A phenylalanine on the first helix of the target, a DUF2520 domain-containing protein from Clostridium, marked the site studied here. It lay among nonpolar side chains beside an exposed strand edge. The binder was a 69-residue minibinder with two helices and one strand. All structures and outcomes below were computed predictions, and nothing was measured at the bench.

Target: MKELIEIFKSLGNNILPIKTQDKALYHLASVTVSNIFCGLISRASGYLKEYGFEEKEAIEALYPLINYNINNIRSLGLTEALTGPVERGDLNTIKNHVNSMPAEHEGTYKDLSKEILSLAKEKNPNRDYGKLDEYLGE

Starting binder: SKELEILEGVLAALELGKRDGFPQTPKGLDDDPDIEWVVQPNPDAEDIAAAFDEIIAEVKELIAEVKAR

Computed backbone of the complex, before any changes:
Amino acid sequence: MKELIEIFKSLGNNILPIKTQDKALYHLASVTVSNIFCGLISRASGYLKEYGFEEKEAIEALYPLINYNINNIRSLGLTEALTGPVERGDLNTIKNHVNSMPAEHEGTYKDLSKEILSLAKEKNPNRDYGKLDEYLGE
Amino acid sequence: SKELEILEGVLAALELGKRDGFPQTPKGLDDDPDIEWVVQPNPDAEDIAAAFDEIIAEVKELIAEVKAR
């Protein structure tokens, strides 16, 4: 069996030991970036359908942004790759997003924006996020 | 044989990983019952299915070797 592990590594695969008790959490991480990510894409493409995009057209329009963001995360790390209205502290843009989306989308948007705000504070420790922190805490 | 059972279990787990497109944790890669090994496909592969195909092919060759003994 050690031979099999060496074969996998020789093909460029990563082989990591984990405790069995940690299996569910590791699988959750994998599902989050694969299947749950599909949920985010589905929601984003749905917003474009309001402008007459078919699903395939919406995905093609979003693909360059998706690909660029993934590459930046890999090359720069998550904190430094972060951009956008939460990173900038742009409360007006965030309010406009919330006002434009279906009401049932608000909870997820704000919860994920709170996650992003933690990264933004790490990236820009001297930027004032107070108003945004208060808005997302509501 | 025990070796064959382990290899067939590994193959089944890798086939599932190819189908579902994410890392798998086959059991039996070593003797420690509290440890599983995460097989993460080559991050530089053209696509995840191709990375799993390479690994699956190697496991199938080992299975054929064990059966020939």
């Amino acid at each position: 069996m050690k031979e099999l592990i060496e074969i996998f590594k020789s093909l460029g695969n990563n082989i990591l030991p984990i405790k069995t008790q940690d299996k569910a959490l590791y699988h959750l991480a994998s599902v989050t970036v694969s299947n749950i990510f599909c949920g985010l894409i589905s929601r984003a493409s749905g917003y474009l359908k309001e402008y007459g995009f078919e699903e395939k057209e919406a995905i093609e329009a979003l693909y360059p942004l998706i690909n660029y963001n993934i590459n930046n995360i890999r090359s720069l790390g998550l904190t430094e790759a972060l951009t956008g209205p939460v990173e900038r502290g742009d409360l007006n843009t965030i309010k406009n997003h919330v006002n434009s989306m279906p009401a049932e989308h608000e909870g997820t948007y704000k919860d994920l924006s709170k996650e992003i705000l933690s990264l933004a504070k790490e990236k820009n420790p001297n930027r004032d996020y107070g108003k945004l922190d208060e808005y997302l805490g509501e | 044989s025990k070796e064959l059972e382990i290899l067939e279990g590994v193959l089944a787990a890798l086939e599932l990983g190819k189908r579902d497109g994410f890392p798998q944790t086959p059991k039996g890669l070593d003797d420690d019952p509290d440890i599983e090994w995460v097989v993460q496909p080559n991050p530089d592969a053209e696509d995840i299915a191709a990375a799993f195909d390479e690994i699956i092919a190697e496991v199938k060759e080992l299975i054929a070797e064990v059966k020939a003994r």

In the starting model, binder E36, V38 and Q40 paired backbone to backbone with target I18, L16 and N14. Binder V39, I55 and V59 surrounded that phenylalanine, target F8. Each trial mutated the baseline, meaning the best binder so far.

## Trial 1: W37→Q

W37, on the binder's strand, lay against target I5, I15, L16 and P17. Replacing it with glutamine was predicted to be deleterious. The binder could no longer be placed reliably, perhaps because a flexible amide covered this nonpolar patch less well than a flat ring.

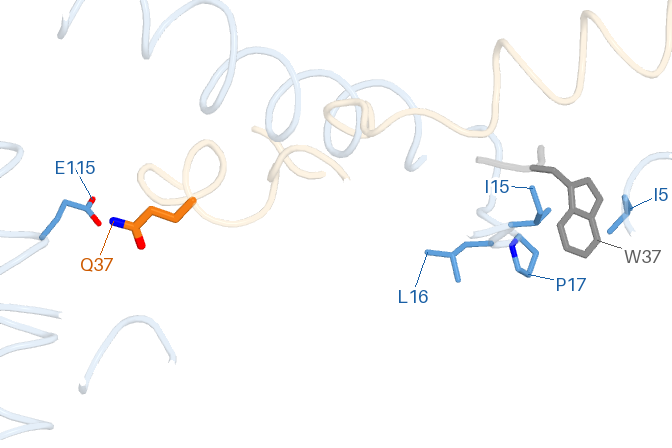
W37→Q laid onto the earlier design's pose, with the old side chain gray, the new one orange, and target I5, I15, L16, P17 and E115 blue. The close-ups each come from a single predicted structure, whose polar contacts are dashed; some don't hold up in repeat predictions, and the text doesn't count them.

## Trial 2: P23→K

Binder P23 sat in a loop and rested on target Y26. Lysine there was predicted to be deleterious, and the binding arrangement became uncertain. The loop may have needed proline's rigidity, its contact with the tyrosine ring, or both.

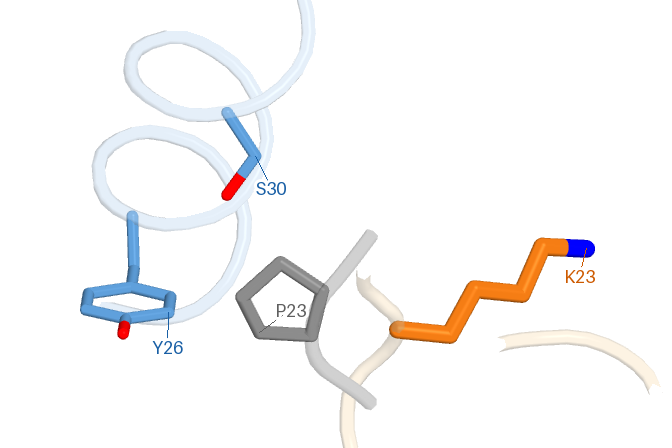
P23→K beside target Y26 and S30.

## Trial 3: V39→Q

On the binder's strand, V39 touched target F8 and I15. The prediction for glutamine was deleterious, with no trustworthy complex to inspect. Valine favors strands and suits nonpolar neighbors, and a polar amide probably gave up both advantages.

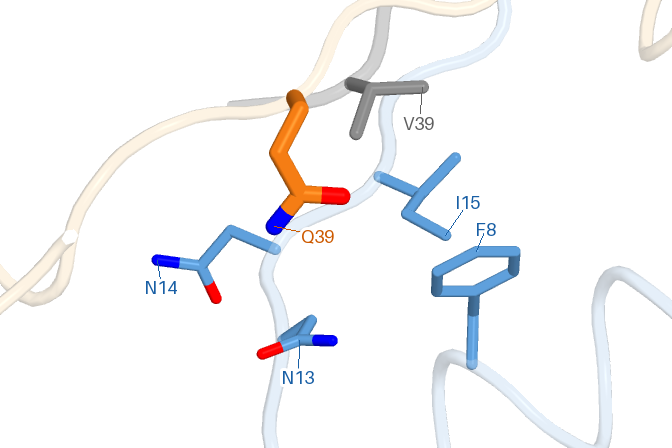
V39→Q with target F8, N13, N14 and I15.

## Trial 4: L7→I/W37→Y/Q40→K/P41→Y

Binder L7, in the first helix, grazed target M1 and L4, and loop residue P41 grazed target N13. On the strand, W37 covered the patch around target I15, while Q40 hydrogen-bonded to target N14 and Y26. Together the four mutations were predicted to be deleterious. No dependable pose emerged, and no single mutation could be blamed.

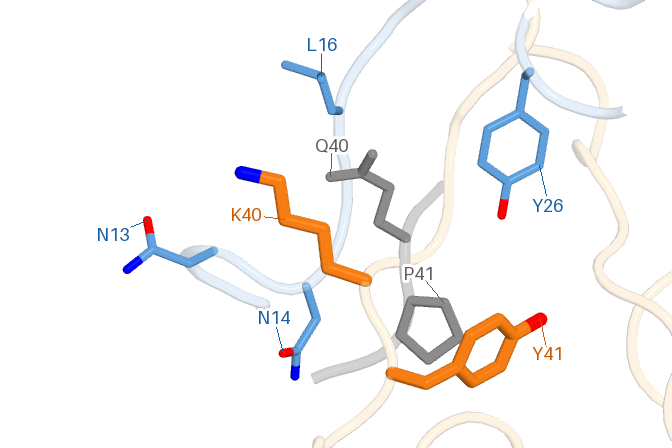
Q40→K/P41→Y near target N13, N14, L16 and Y26.

## Trial 5: F22→H/E36→Y/I55→Y/V59→Y

Binder loop residue F22 lay on target H27 and S30, E36 formed a salt bridge with target K23, and I55 and V59 met target F8 from the second helix. This set was predicted to be deleterious, so the starting design remained the baseline. The binder's placement was unresolved. Losing the negative charge and crowding F8 with two tyrosines were both plausible causes.

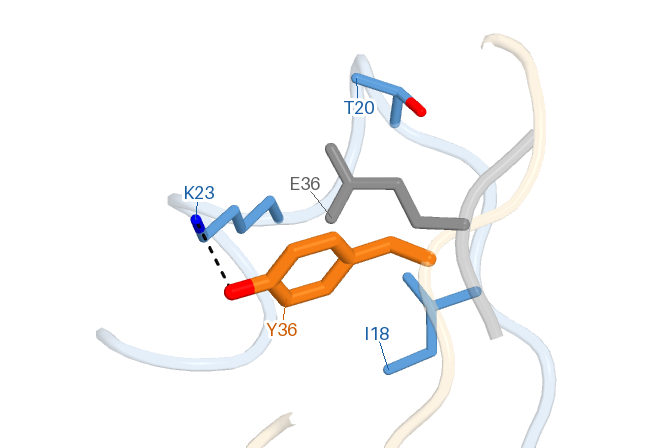
E36→Y with target I18, T20 and K23.

## Trial 6: P41→L

P41, just beyond the binder's strand, only brushed target N13. Leucine was predicted to be beneficial and entered the baseline. It touched N13 just as lightly, so its own contacts did not explain the gain. Elsewhere, binder L14 reached target F8 and binder T25 reached target K23, while some packing on target M1, Y26 and S30 was lost. Removing the proline may have let the backbone settle differently.

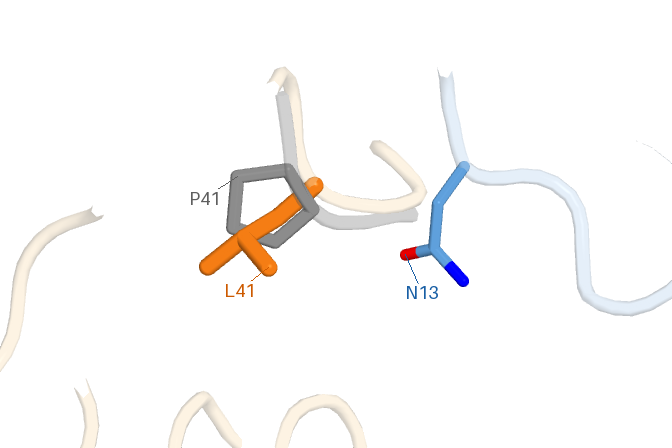
P41→L next to target N13.

## Trial 7: I55→N

From the binder's second helix, I55 now contacted target F8, L11 and N13. Asparagine was predicted to be deleterious and was not kept. It hydrogen-bonded to target N13 and the L11 backbone but left F8, and binder E58 lost target I7. The new polar bonds apparently did not repay the lost nonpolar cover.

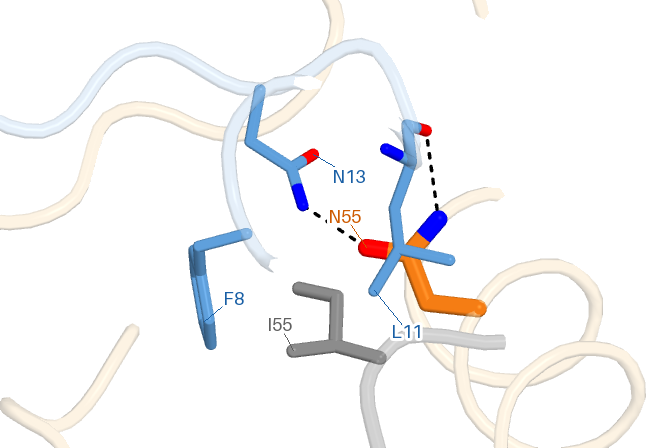
I55→N among target F8, L11 and N13.

## Trial 8: E36→D/E58→R

In this baseline, binder E36 paired with target I18 and touched T20 and K23, but lacked its original salt bridge. E58, in the second helix, leaned on target I7. The pair of mutations was predicted to be beneficial, and both were carried forward.

D36 kept the strand pairing and formed a salt bridge with target K23. R58 stayed on I7 and added a hydrogen bond to target S10, while binder F22 gained target S30 and V31. The shorter acid may have positioned its charge better, and arginine offered a longer reach, but their contributions were not separated.

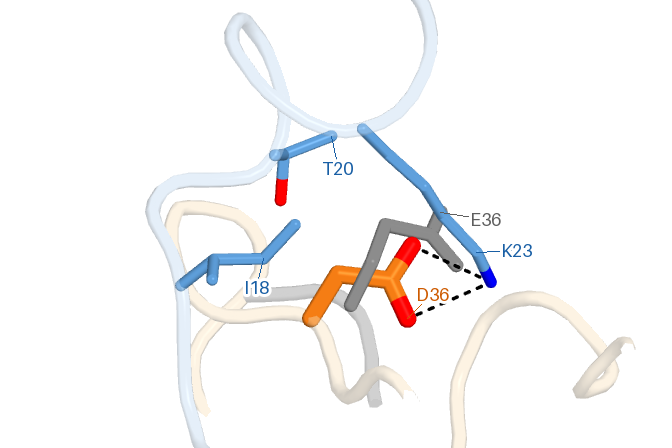
E36→D with target I18, T20 and K23.

## Trial 9: F22→S

The ring of binder F22 spanned H27, S30 and V31 on a target helix. Shrinking it to serine was predicted to be deleterious. S22 only skimmed H27 and S30 and no longer reached V31, suggesting that the loop needed a large side chain to bridge to this helix.

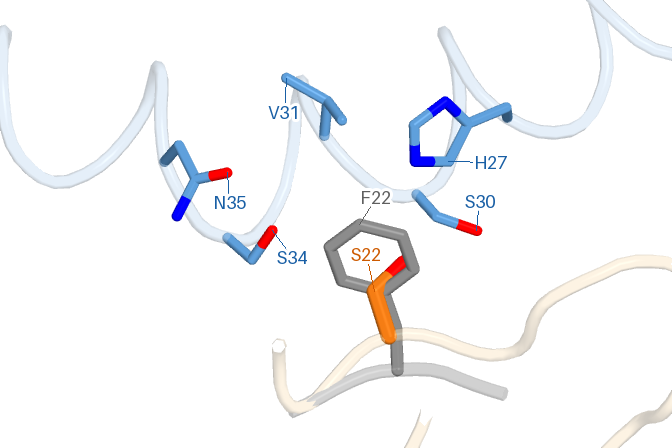
F22→S facing target H27, S30, V31, S34 and N35.

## Trial 10: T25→L/P43→T

Both mutations fell in binder loops. T25 hydrogen-bonded to target K23 through its backbone and side chain, and the backbone of P43 bonded to target R74. The combination was predicted to be deleterious. L25 kept the backbone bond and reached target I15, whereas T43 held no lasting contact. This trial alone could not show which mutation was responsible.

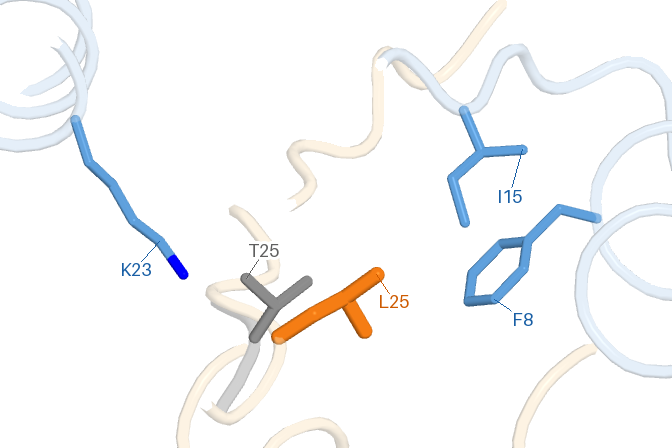
T25→L with target F8, I15 and K23.

## Trial 11: T25→L

Binder T25, with its hydrogen bonds to target K23, was next mutated alone. The change was predicted to be neutral, and the baseline kept threonine. Leucine again exchanged a side-chain hydrogen bond for contact with target I15, seemingly an even trade. That pointed to P43→T as the likely liability in the previous trial.

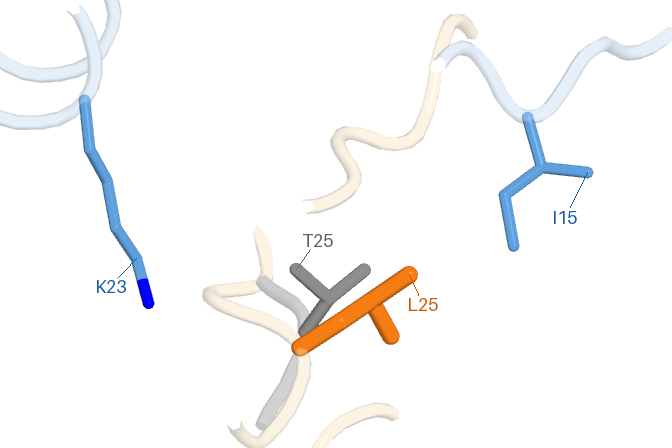
T25→L beside target I15 and K23.

## Trial 12: P43→M

Methionine replaced binder P43, whose backbone bonded to target R74. The predicted effect was strongly deleterious, and the complex lost any well-defined arrangement. Because the original contact used the backbone, proline probably mattered by holding the loop in shape.

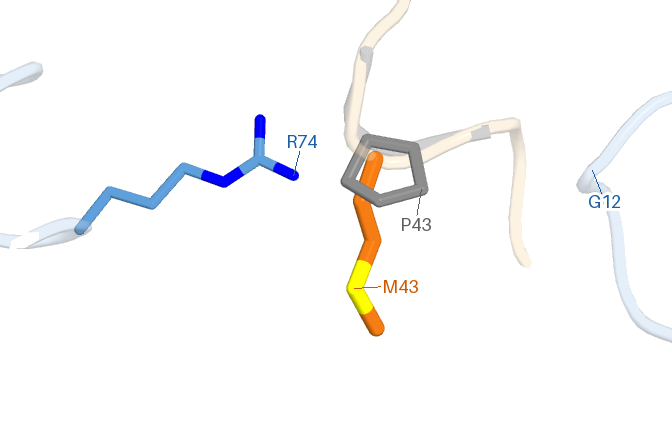
P43→M near target G12 and R74.

## Trial 13: D36→H

Binder D36 paired with target I18, touched T20 and made the salt bridge to K23. Histidine was predicted to be strongly deleterious. It preserved the strand pairing and hydrogen-bonded to T20, but the salt bridge disappeared, and binder F22 slipped off target S30 and V31. A mostly uncharged ring seemed a poor substitute for an acid beside the lysine.

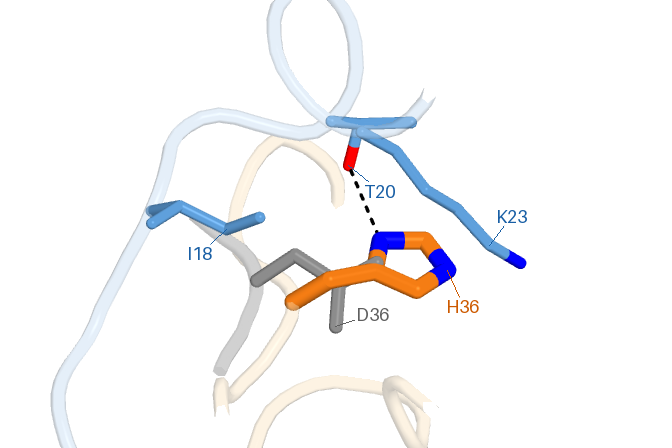
D36→H with target I18, T20 and K23.

## Trial 14: F22→Y/P43→Y

Tyrosines replaced binder F22, which lay on target H27, S30 and V31, and binder P43, which bonded to target R74. The prediction was strongly deleterious. Y22 retained its packing and added a hydrogen bond to H27, and Y43 kept the backbone bond, so the local contacts did not explain the drop. However, target K23 lost its hydrogen bonds to binder T25 and its salt bridge to binder D36. Those losses or the missing proline may have been responsible.

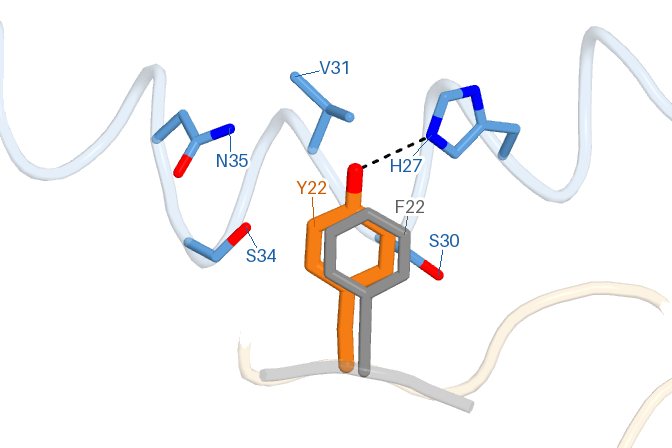
F22→Y facing target H27, S30, V31, S34 and N35.

## Trial 15: I35→T

At the start of the binder's strand, I35 made a backbone hydrogen bond to target T20. Threonine was predicted to be deleterious. T35 had no persistent target contact, binder D34 lost its backbone pairing with T20, and binder T25 lost its bonds to target K23. Isoleucine may have steadied this end of the strand.

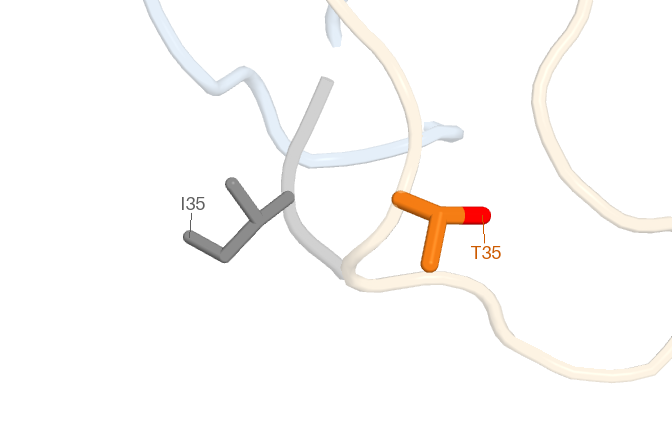
I35→T with the old binder laid onto the new pose and no target residue close enough to draw.

## Trial 16: P26→F/W37→H/A50→E/I55→M

Binder loop residue P26 brushed target K23, and W37 covered target M1, I5, I15, L16 and P17. In the second helix, A50 had no stable target contact, while I55 met target F8, L11 and N13. The four mutations were predicted to be beneficial together, and all joined the baseline.

H37 still lay on target I15, L16 and P17, and M55 kept the partners of isoleucine. F26 lightly touched target F8 and I15, and E50 stayed off the interface. The binder's first helix gained contacts with target M1 and F8, although T25 lost its hydrogen bonds to target K23. A smaller ring at position 37 may have made room for that helix, but no mutation was tested alone.

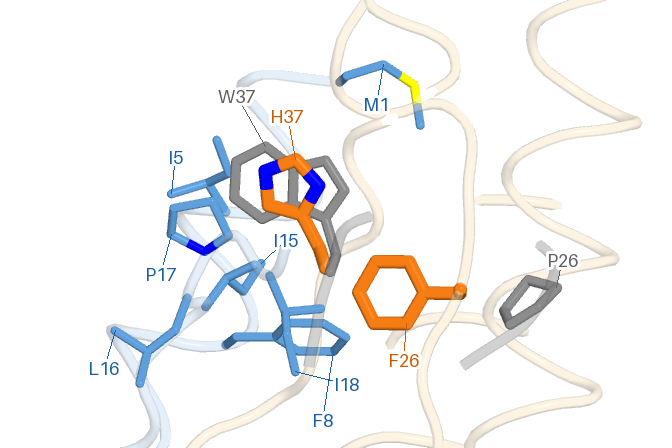
W37→H/P26→F with target M1, I5, F8 and I15 through I18.

## Trial 17: E54→A

E54, in the binder's second helix, rested against target L11. Alanine was predicted to be neutral and was not adopted. It still touched L11, suggesting that this contact needed neither the length nor the charge of glutamate.

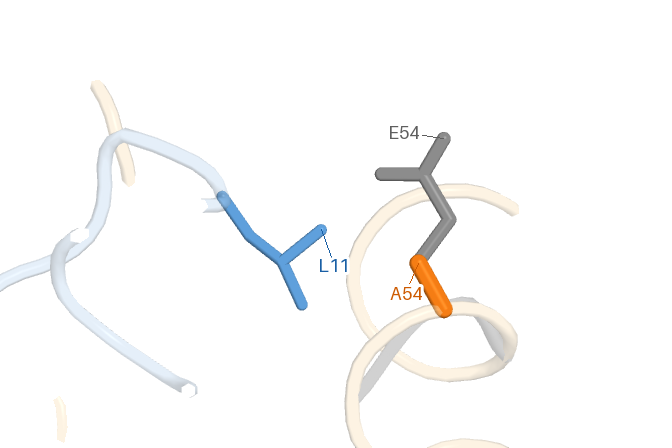
E54→A beside target L11.

## The final design

The best design came from trial 16 and carried P26→F/E36→D/W37→H/P41→L/A50→E/I55→M/E58→R. It was predicted to be far better than the start, and its interface was modelled with confidence.

Final binder: SKELEILEGVLAALELGKRDGFPQTFKGLDDDPDIDHVVQLNPDAEDIAEAFDEMIARVKELIAEVKAR

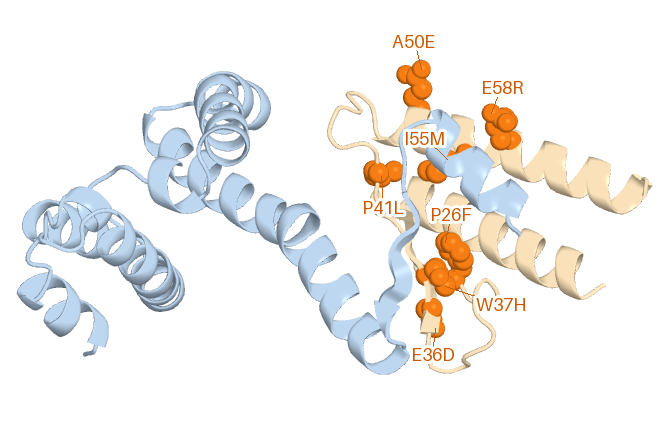
The whole final complex, with the target pale blue, the binder pale orange and the side chains that differ from the start as orange spheres.

## What the target wanted

The predictions favored a binder strand paired with the target's exposed edge through positions 36, 38 and 40. Along it, they favored isoleucine at 35, an acid at 36 facing target K23, a ring at 37 over target I15 through P17, and valine at 39 against target F8. Histidine sufficed at 37 alongside its companion mutations. Nonpolar side chains at binder positions 10, 14, 55 and 59 completed the cover over F8.

In the binder's loops, the predictions favored phenylalanine at 22 against target H27, S30 and V31, and proline at 43, next to the salt bridge from binder D44 to target R74. Proline's value depended on its position, since leucine did better at 41. Positions 25 and 54 tolerated the single mutations tried.

The predictions argued against polar amides at binder positions 37, 39 and 55, even when they brought new hydrogen bonds, and against serine at 22 or threonine at 35. The single mutations most to be avoided were those that removed the negative charge at 36 or the proline at 43.